Side-chain requirements of a minibinder against a TACK group methyltransferase

The target is a methyltransferase, or possibly one domain of it, from archaea of the TACK group. Its binding site combines a β-sheet edge with neighbouring helices and loops, where aromatic and aliphatic side chains lie among charged ones.

Target sequence: MEWSLDVDGIRLYGNEYTYKPAEDSLILYSRLRRILRGYSVVYDVGTGSGIISLIAGRNGVYSIGIDTIYDATLYAYKNSVLNGLDEYMDNICGDMLEMLRLDLDDLLLVSNPPYLPGTYEYPCDILYIGGMGGIEVIRRLIEYFSISKASEMYFVTSSYTDMDNIIRLSPEFKVVIEKIDEIRIMSEIIYLYRVRHVSST

Starting binder, 76 residues: MTLDELEEEYPEYFESEDPDKTTVGLQRRGVTLFPEPIGPVTVDPDADDDELDEQVEKALEALIEIMERVDEFAER

Computed backbone of the complex, before any changes:
Amino acid sequence: MEWSLDVDGIRLYGNEYTYKPAEDSLILYSRLRRILRGYSVVYDVGTGSGIISLIAGRNGVYSIGIDTIYDATLYAYKNSVLNGLDEYMDNICGDMLEMLRLDLDDLLLVSNPPYLPGTYEYPCDILYIGGMGGIEVIRRLIEYFSISKASEMYFVTSSYTDMDNIIRLSPEFKVVIEKIDEIRIMSEIIYLYRVRHVSST
Amino acid sequence: MTLDELEEEYPEYFESEDPDKTTVGLQRRGVTLFPEPIGPVTVDPDADDDELDEQVEKALEALIEIMERVDEFAER
């Protein structure tokens, strides 16, 4: 079953294995449209439908969309062609973070990861479930950012995500993790986080 | 390009203290790359050895092209 959506003039298609943009996507989008001009390249980890990569491309910023779900990356590619932005984005299905170039001064990392605690009971759970405490993907993102030259990383979580354990890692990785925005959705709060390197002086 | 030729020109993808950052990692994980307009390039970890080598050659070529685009945009 295929869904379609229009986000600020960007046409998107996906299926049941492609995360349909929702409030977490939109809080991230709202921040990014104000800051993208400062960057040359974006890595969009957990790209889903490609919405973040498409906003980057609309601003002339190149992006790599990365997802472990084949259907998601296929739709991200199709959406890039649909919107005439395919020259500004490439898509990779797989766990490829370790092979991507990290020594770029104008690099931005962005992720709407699976952040909910739990175990995988249904095939679509991979869209939402981030393992124990909801932090398995987020931990890897913090590690990846810490060894990169990216000036900032933005990611979203919910109030159910065990962020206390992630924040304890910030001194070890020499990063600052800040909650910079939030939106309440029924009994859940979606948080937007920003990560920066600790300034060396 | 063959794997031998790729290793000669791009040794960084064949030599690392972390094998996950090399072609061994590609072989073990399997990947699909969507480089612009060529369509998908896939590594299937369950392919036989000859087929797997060809898949890794094409996947590494696609990855190199993507990294070259990264460099081009970063220089603008």

In the starting model, binder T32 and F34 form backbone hydrogen bonds with target C93 and N91. The binder's second helix lies against target D95, M96 and M99, while its third runs from those methionines to target Y62 and Y88.

Each variant places substitutions in the template, the best binder so far, which is initially the starting design. All structures and effects described here come from computation, not from experiment.

The modelled complex suggests that D71P greatly loosens binding relative to the template. Binder D71, in the third helix, forms a salt bridge with target R101, whereas the variant cannot be placed reliably on the target. Proline removes both the charge and a backbone hydrogen-bond donor of the helix, and either loss could be responsible.

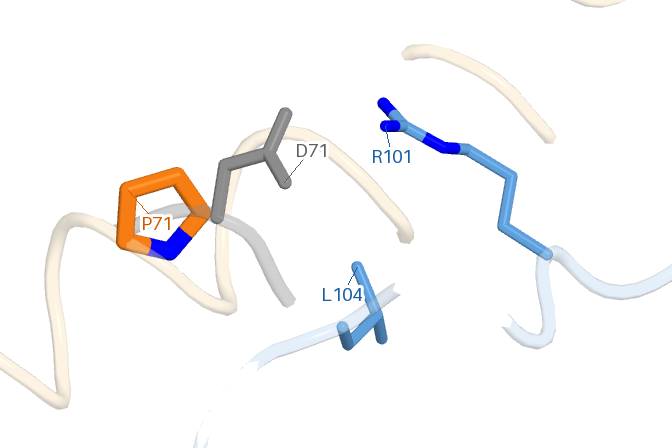
D71P beside target R101 and L104, with the old side chain in gray, the new one in orange and target residues in blue. Only one of the repeated predictions is pictured each time, with dashes for its possible hydrogen bonds; only those that persist from model to model count as bonds in the text.

As far as predicted binding goes, L63K is highly detrimental. This third-helix leucine rests against target M96 and M99, and with lysine no dependable binding mode emerges. The likely cost is that of burying a charge against two nonpolar side chains.

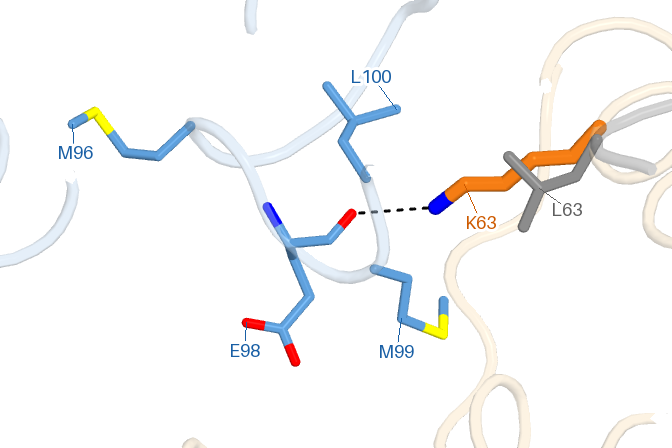
L63K with target M96, E98, M99 and L100.

The binder with F73M is predicted to underperform the template. Near the end of the third helix, its phenylalanine touches target Y62 and Y88, whereas methionine retains only Y62. A broad aromatic ring seems better able to span these tyrosines than a narrow, flexible chain.

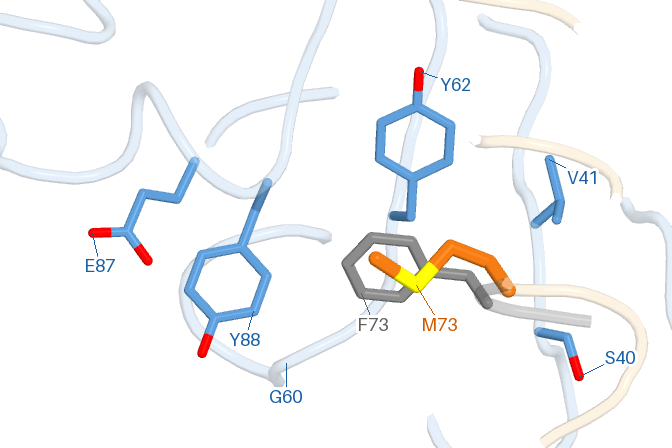
F73M among target residues including Y62 and Y88.

Paired in the third helix, L63Q and F73T weaken computed binding severely. Polar residues replace those covering target M96 and M99 and target Y62 and Y88, and the binder's placement becomes uncertain. Both substitutions plausibly sacrifice nonpolar packing, but their shares cannot be separated.

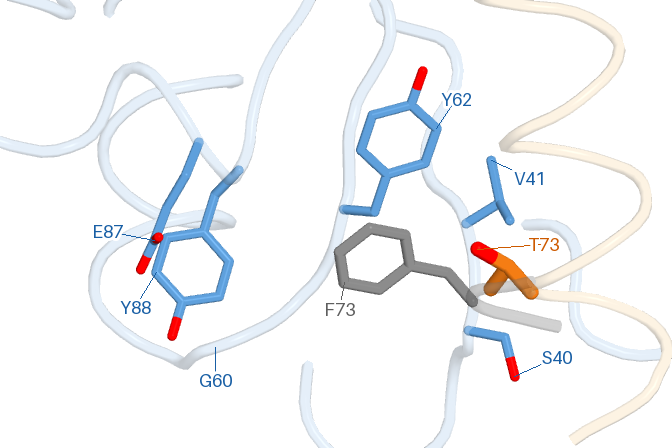
F73T near target residues including Y62 and Y88.

K21Y with R29Y is roughly binding-neutral in the model. Binder loop position 21 exchanges target E98 for L100. In the second helix, binder Y29 still touches target D95, but hydrogen-bonds to E98 instead of the D95 backbone. Binder L63 also loses target M99. Gains and losses may cancel, and the starting design remains the template.

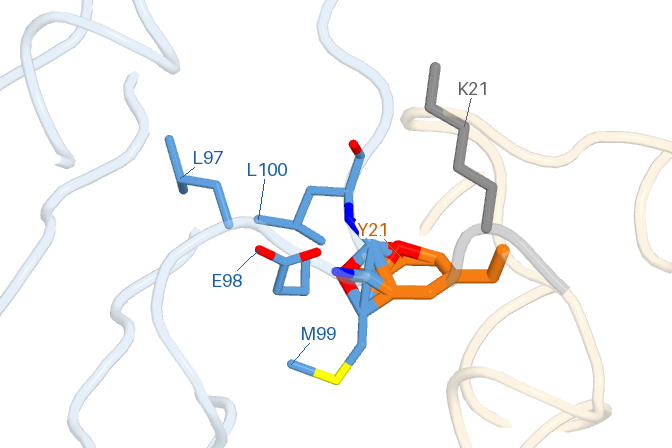
K21Y with target L97 to L100, the old binder overlaid on the new pose.

F34P and D71H together give what is expected to be a far poorer binder, with no trustworthy bound arrangement. In the template, loop residue F34 nestles among target Y70, T73, L74, Y77 and N91. Proline lacks its aromatic ring and cannot donate a backbone hydrogen bond, while histidine removes the negative charge facing target R101. Either substitution could contribute.

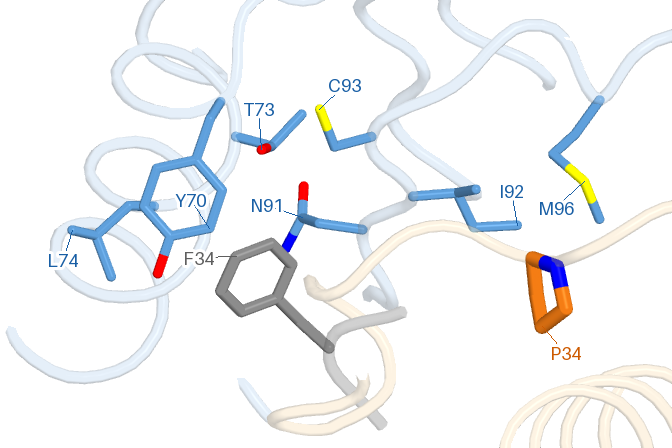
F34P near target Y70, T73, L74 and N91, the variant overlaid on the earlier design's pose.

The modelled complex indicates that L26Y loosens binding. The second-helix leucine lies against target M96 and M99, but tyrosine finds no lasting partner. The binder shifts, and its F34 loses target L74 and Y77. The larger, more polar ring probably fits poorly against the methionines, disturbing other parts of the interface.

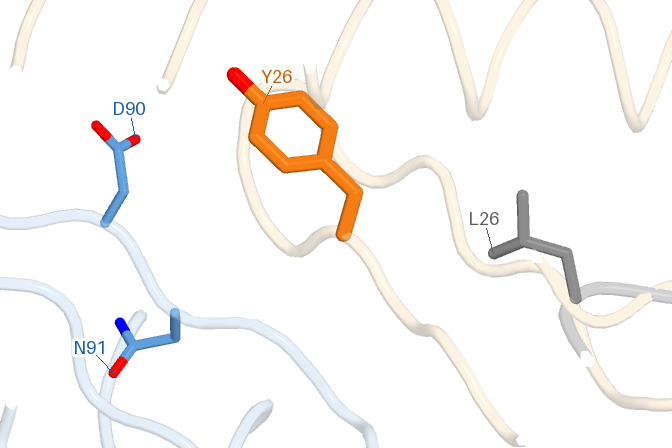
L26Y with target D90 and N91, the old binder overlaid on the new pose.

For predicted binding, T32H is detrimental. In the binder's strand, threonine touches target Y70 and pairs its backbone with C93, whereas histidine only grazes I92 and C93. Binder F34 also loses its packing against target L74, Y77 and N91. Threonine's β-branched shape favors strands and may keep this whole segment aligned.

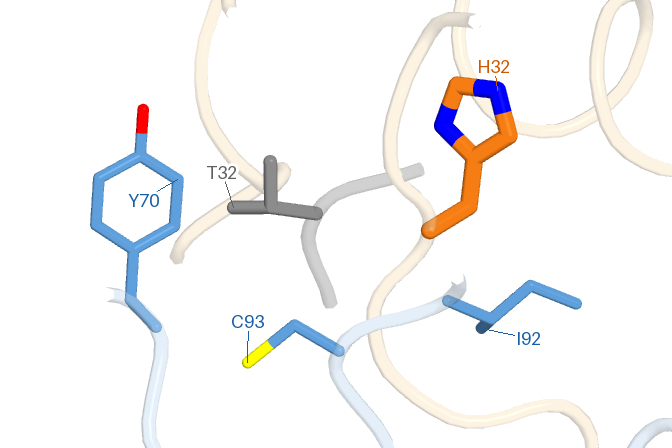
T32H beside target Y70, I92 and C93.

The binder with P37G is predicted to outbind the template, and replaces it. Neither residue at this loop position holds a steady contact with the target, although neighbouring binder E36 now reaches target E87. The benefit is presumably indirect, with glycine allowing a loop conformation that proline restricts.

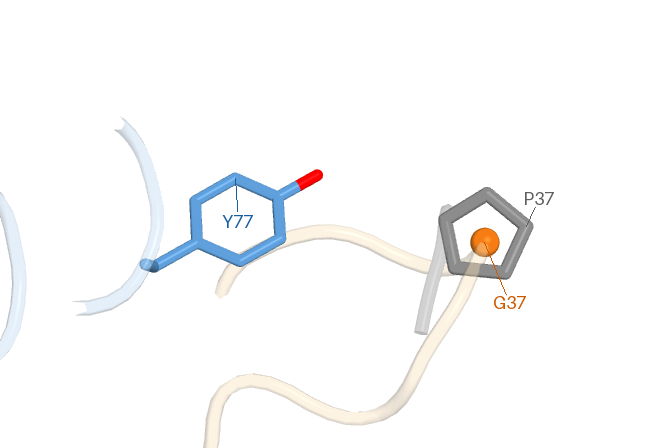
P37G with target Y77.

In the third helix, M67Q leaves computed binding about as it is, and is not retained. Methionine touches target L100 and R101, while glutamine keeps only L100, and binder K21 loses target E98. The position appears to tolerate a polar chain of similar length.

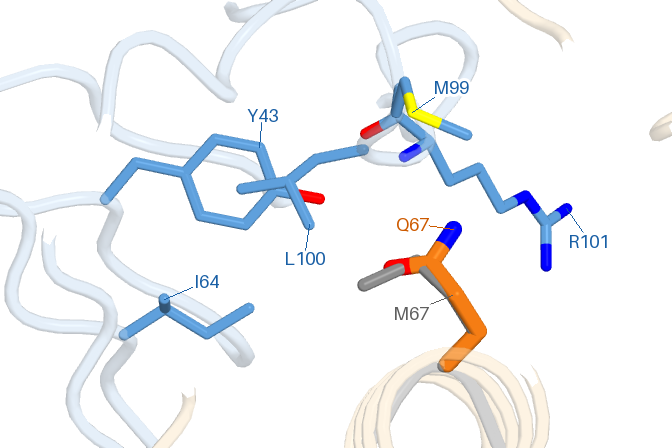
M67Q among target Y43, I64, M99, L100 and R101.

K21L is essentially neutral for predicted binding, so the template stands. Leucine only brushes target E98, the lysine's former partner. Binder T23 and Q27 gain contact with target M99, while binder R29 loses target D95 and binder L63 loses target M96. The contacts seem to be redistributed without net benefit.

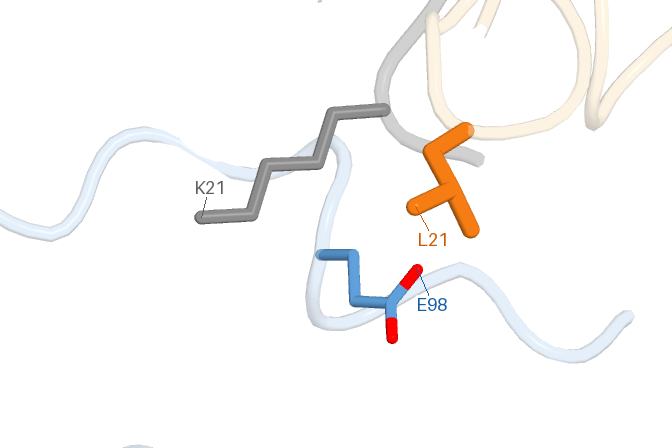
K21L beside target E98, the old binder overlaid on the new pose.

K21L combined with F34P yields, by prediction, a poorer binder than the template. Binder L21 grazes target M99, and proline keeps none of the phenylalanine's contacts. The binder moves, its L26 leaving target M96 and M99 and its R29 losing the hydrogen bond to target D95. Since K21L alone is neutral, F34P is the probable cause.

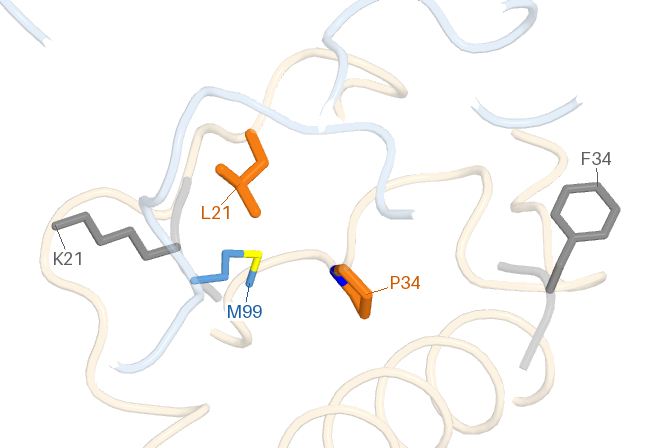
F34P and K21L with target M99, the old binder overlaid on the new pose.

The modelled complex suggests that Q27K with E36P tightens binding, and both join P37G in the template. Binder position 27, in the second helix, has no stable target contact before or after. Loop residue E36 of the binder touches target E87 and makes a backbone hydrogen bond to D90, but lies near the like-charged D86; proline merely skims target Y77 and D90. Binder L63 loses target M96, and binder R69 a hydrogen bond to the target E87 backbone. Relief of repulsion or a stiffer loop may outweigh these losses, although neither substitution is tested alone.

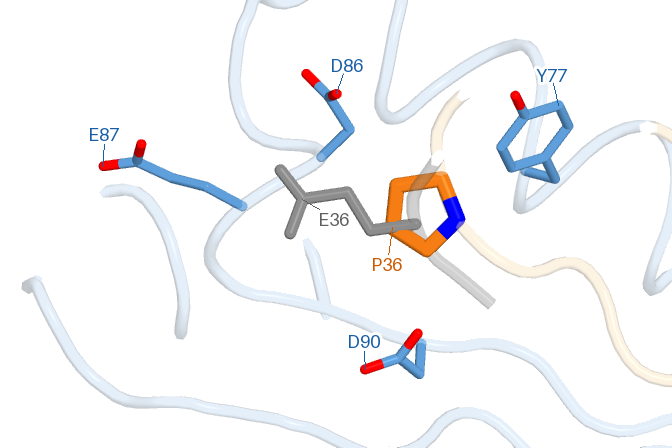
E36P with target Y77, D86, E87 and D90.

In terms of expected binding, F34M with R69K is detrimental. Methionine touches the same target residues as phenylalanine and even restores a backbone hydrogen bond to target N91 that the current template lacks. In the third helix, lysine preserves the arginine's contact with target Y62 and salt bridge with D90. Binder L63 regains target M96, while binder R29 loses packing against target D95. These contacts do not readily explain the decline.

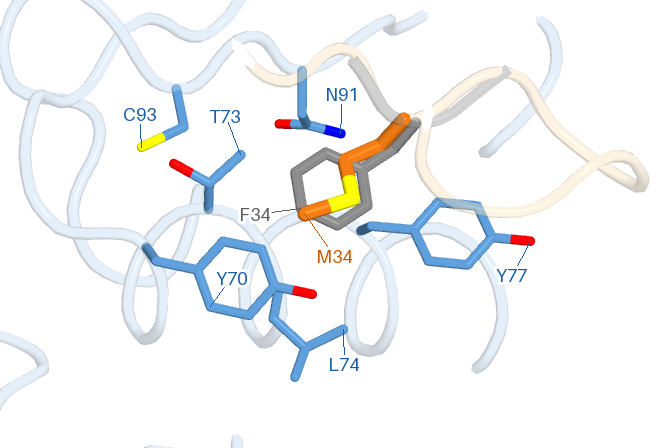
F34M among target Y70, T73, L74, Y77, N91 and C93.

The binder with T22K and F73V is computed to fall short of the template. Its loop position 22 remains marginal, brushing target E98 as well as M99, and its R29 loses packing against target D95. Valine touches target S40 and Y62 but gives up Y88. The parallel with F73M points to that tyrosine, though T22K may contribute.

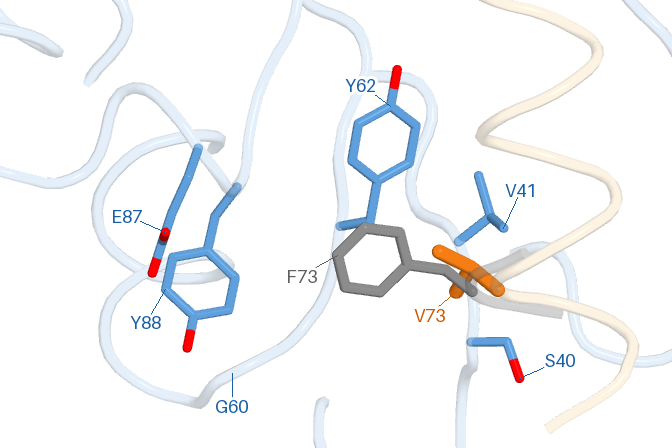
F73V near target residues including S40, Y62 and Y88.

Placed in a loop and the third helix respectively, P19E and M67Q leave predicted binding much the same, and neither is carried forward. Binder position 19 makes no steady target contact with either residue. Glutamine again keeps target L100 and loses R101, this time adding a hydrogen bond to the target M99 backbone without evident advantage.

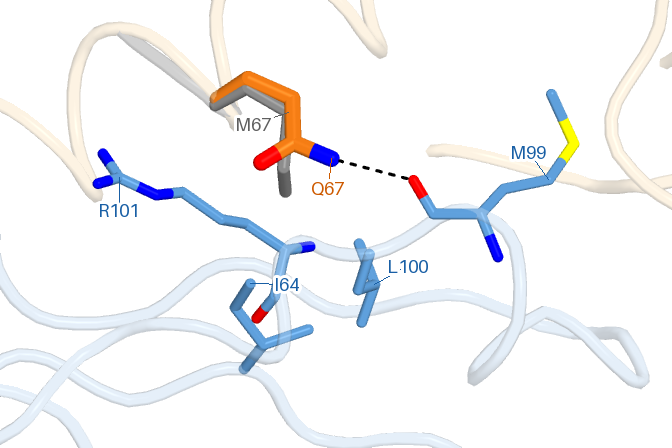
M67Q beside target I64, M99, L100 and R101.

I66Y with V70R is a large loss for modelled binding. In the template's third helix, I66 sits against target I64, D90 and I92, and V70 against target Y62 and L104. The variant has no reliable docked position. A bulky ring and a long charged chain probably overfill this largely hydrophobic surface, but their individual effects are unresolved.

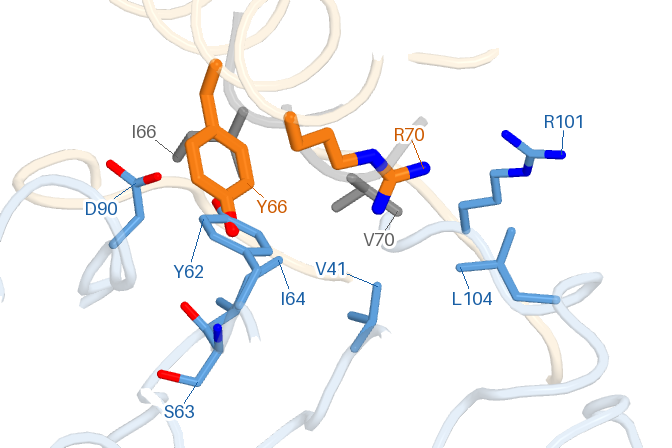
I66Y and V70R near target Y62, I64, D90 and L104, the variant overlaid on the earlier design's pose.

The best design overall carries Q27K, E36P and P37G. Its interface is modelled with confidence, and it is predicted to bind far better than the starting design.

Final binder: MTLDELEEEYPEYFESEDPDKTTVGLKRRGVTLFPPGIGPVTVDPDADDDELDEQVEKALEALIEIMERVDEFAER

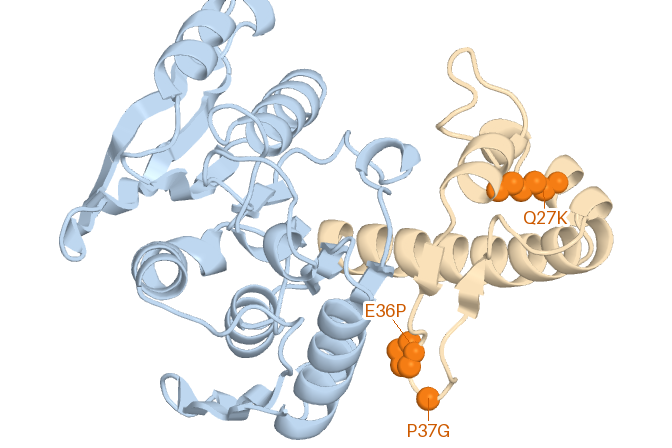
The whole final complex, with the target in pale blue, the binder in pale orange and side chains that differ from the start as orange spheres.

For this target, the predictions favor a binder built around well-fitted nonpolar side chains. Leucines at binder positions 26 and 63 suit the patch formed by target M96 and M99, and phenylalanine at 73 spans target Y62 and Y88. Binder T32 supports pairing with the sheet edge, next to a phenylalanine at 34 that covers the target helix from Y70 to Y77. Compact aliphatic residues at binder 66 and 70, and salt bridges from binder R69 and D71 to target D90 and R101, also appear worth keeping, although their separate contributions are less certain.

Binder positions 21 and 67 tolerate the substitutions tried. The predicted gains come with changes outside the main contacts: glycine at 37, and proline in place of the acid near target D86, together with lysine at 27. The models disfavor charged or bulkier residues at the aliphatic contacts, smaller side chains at 73, histidine at 32, and proline at 34 or 71.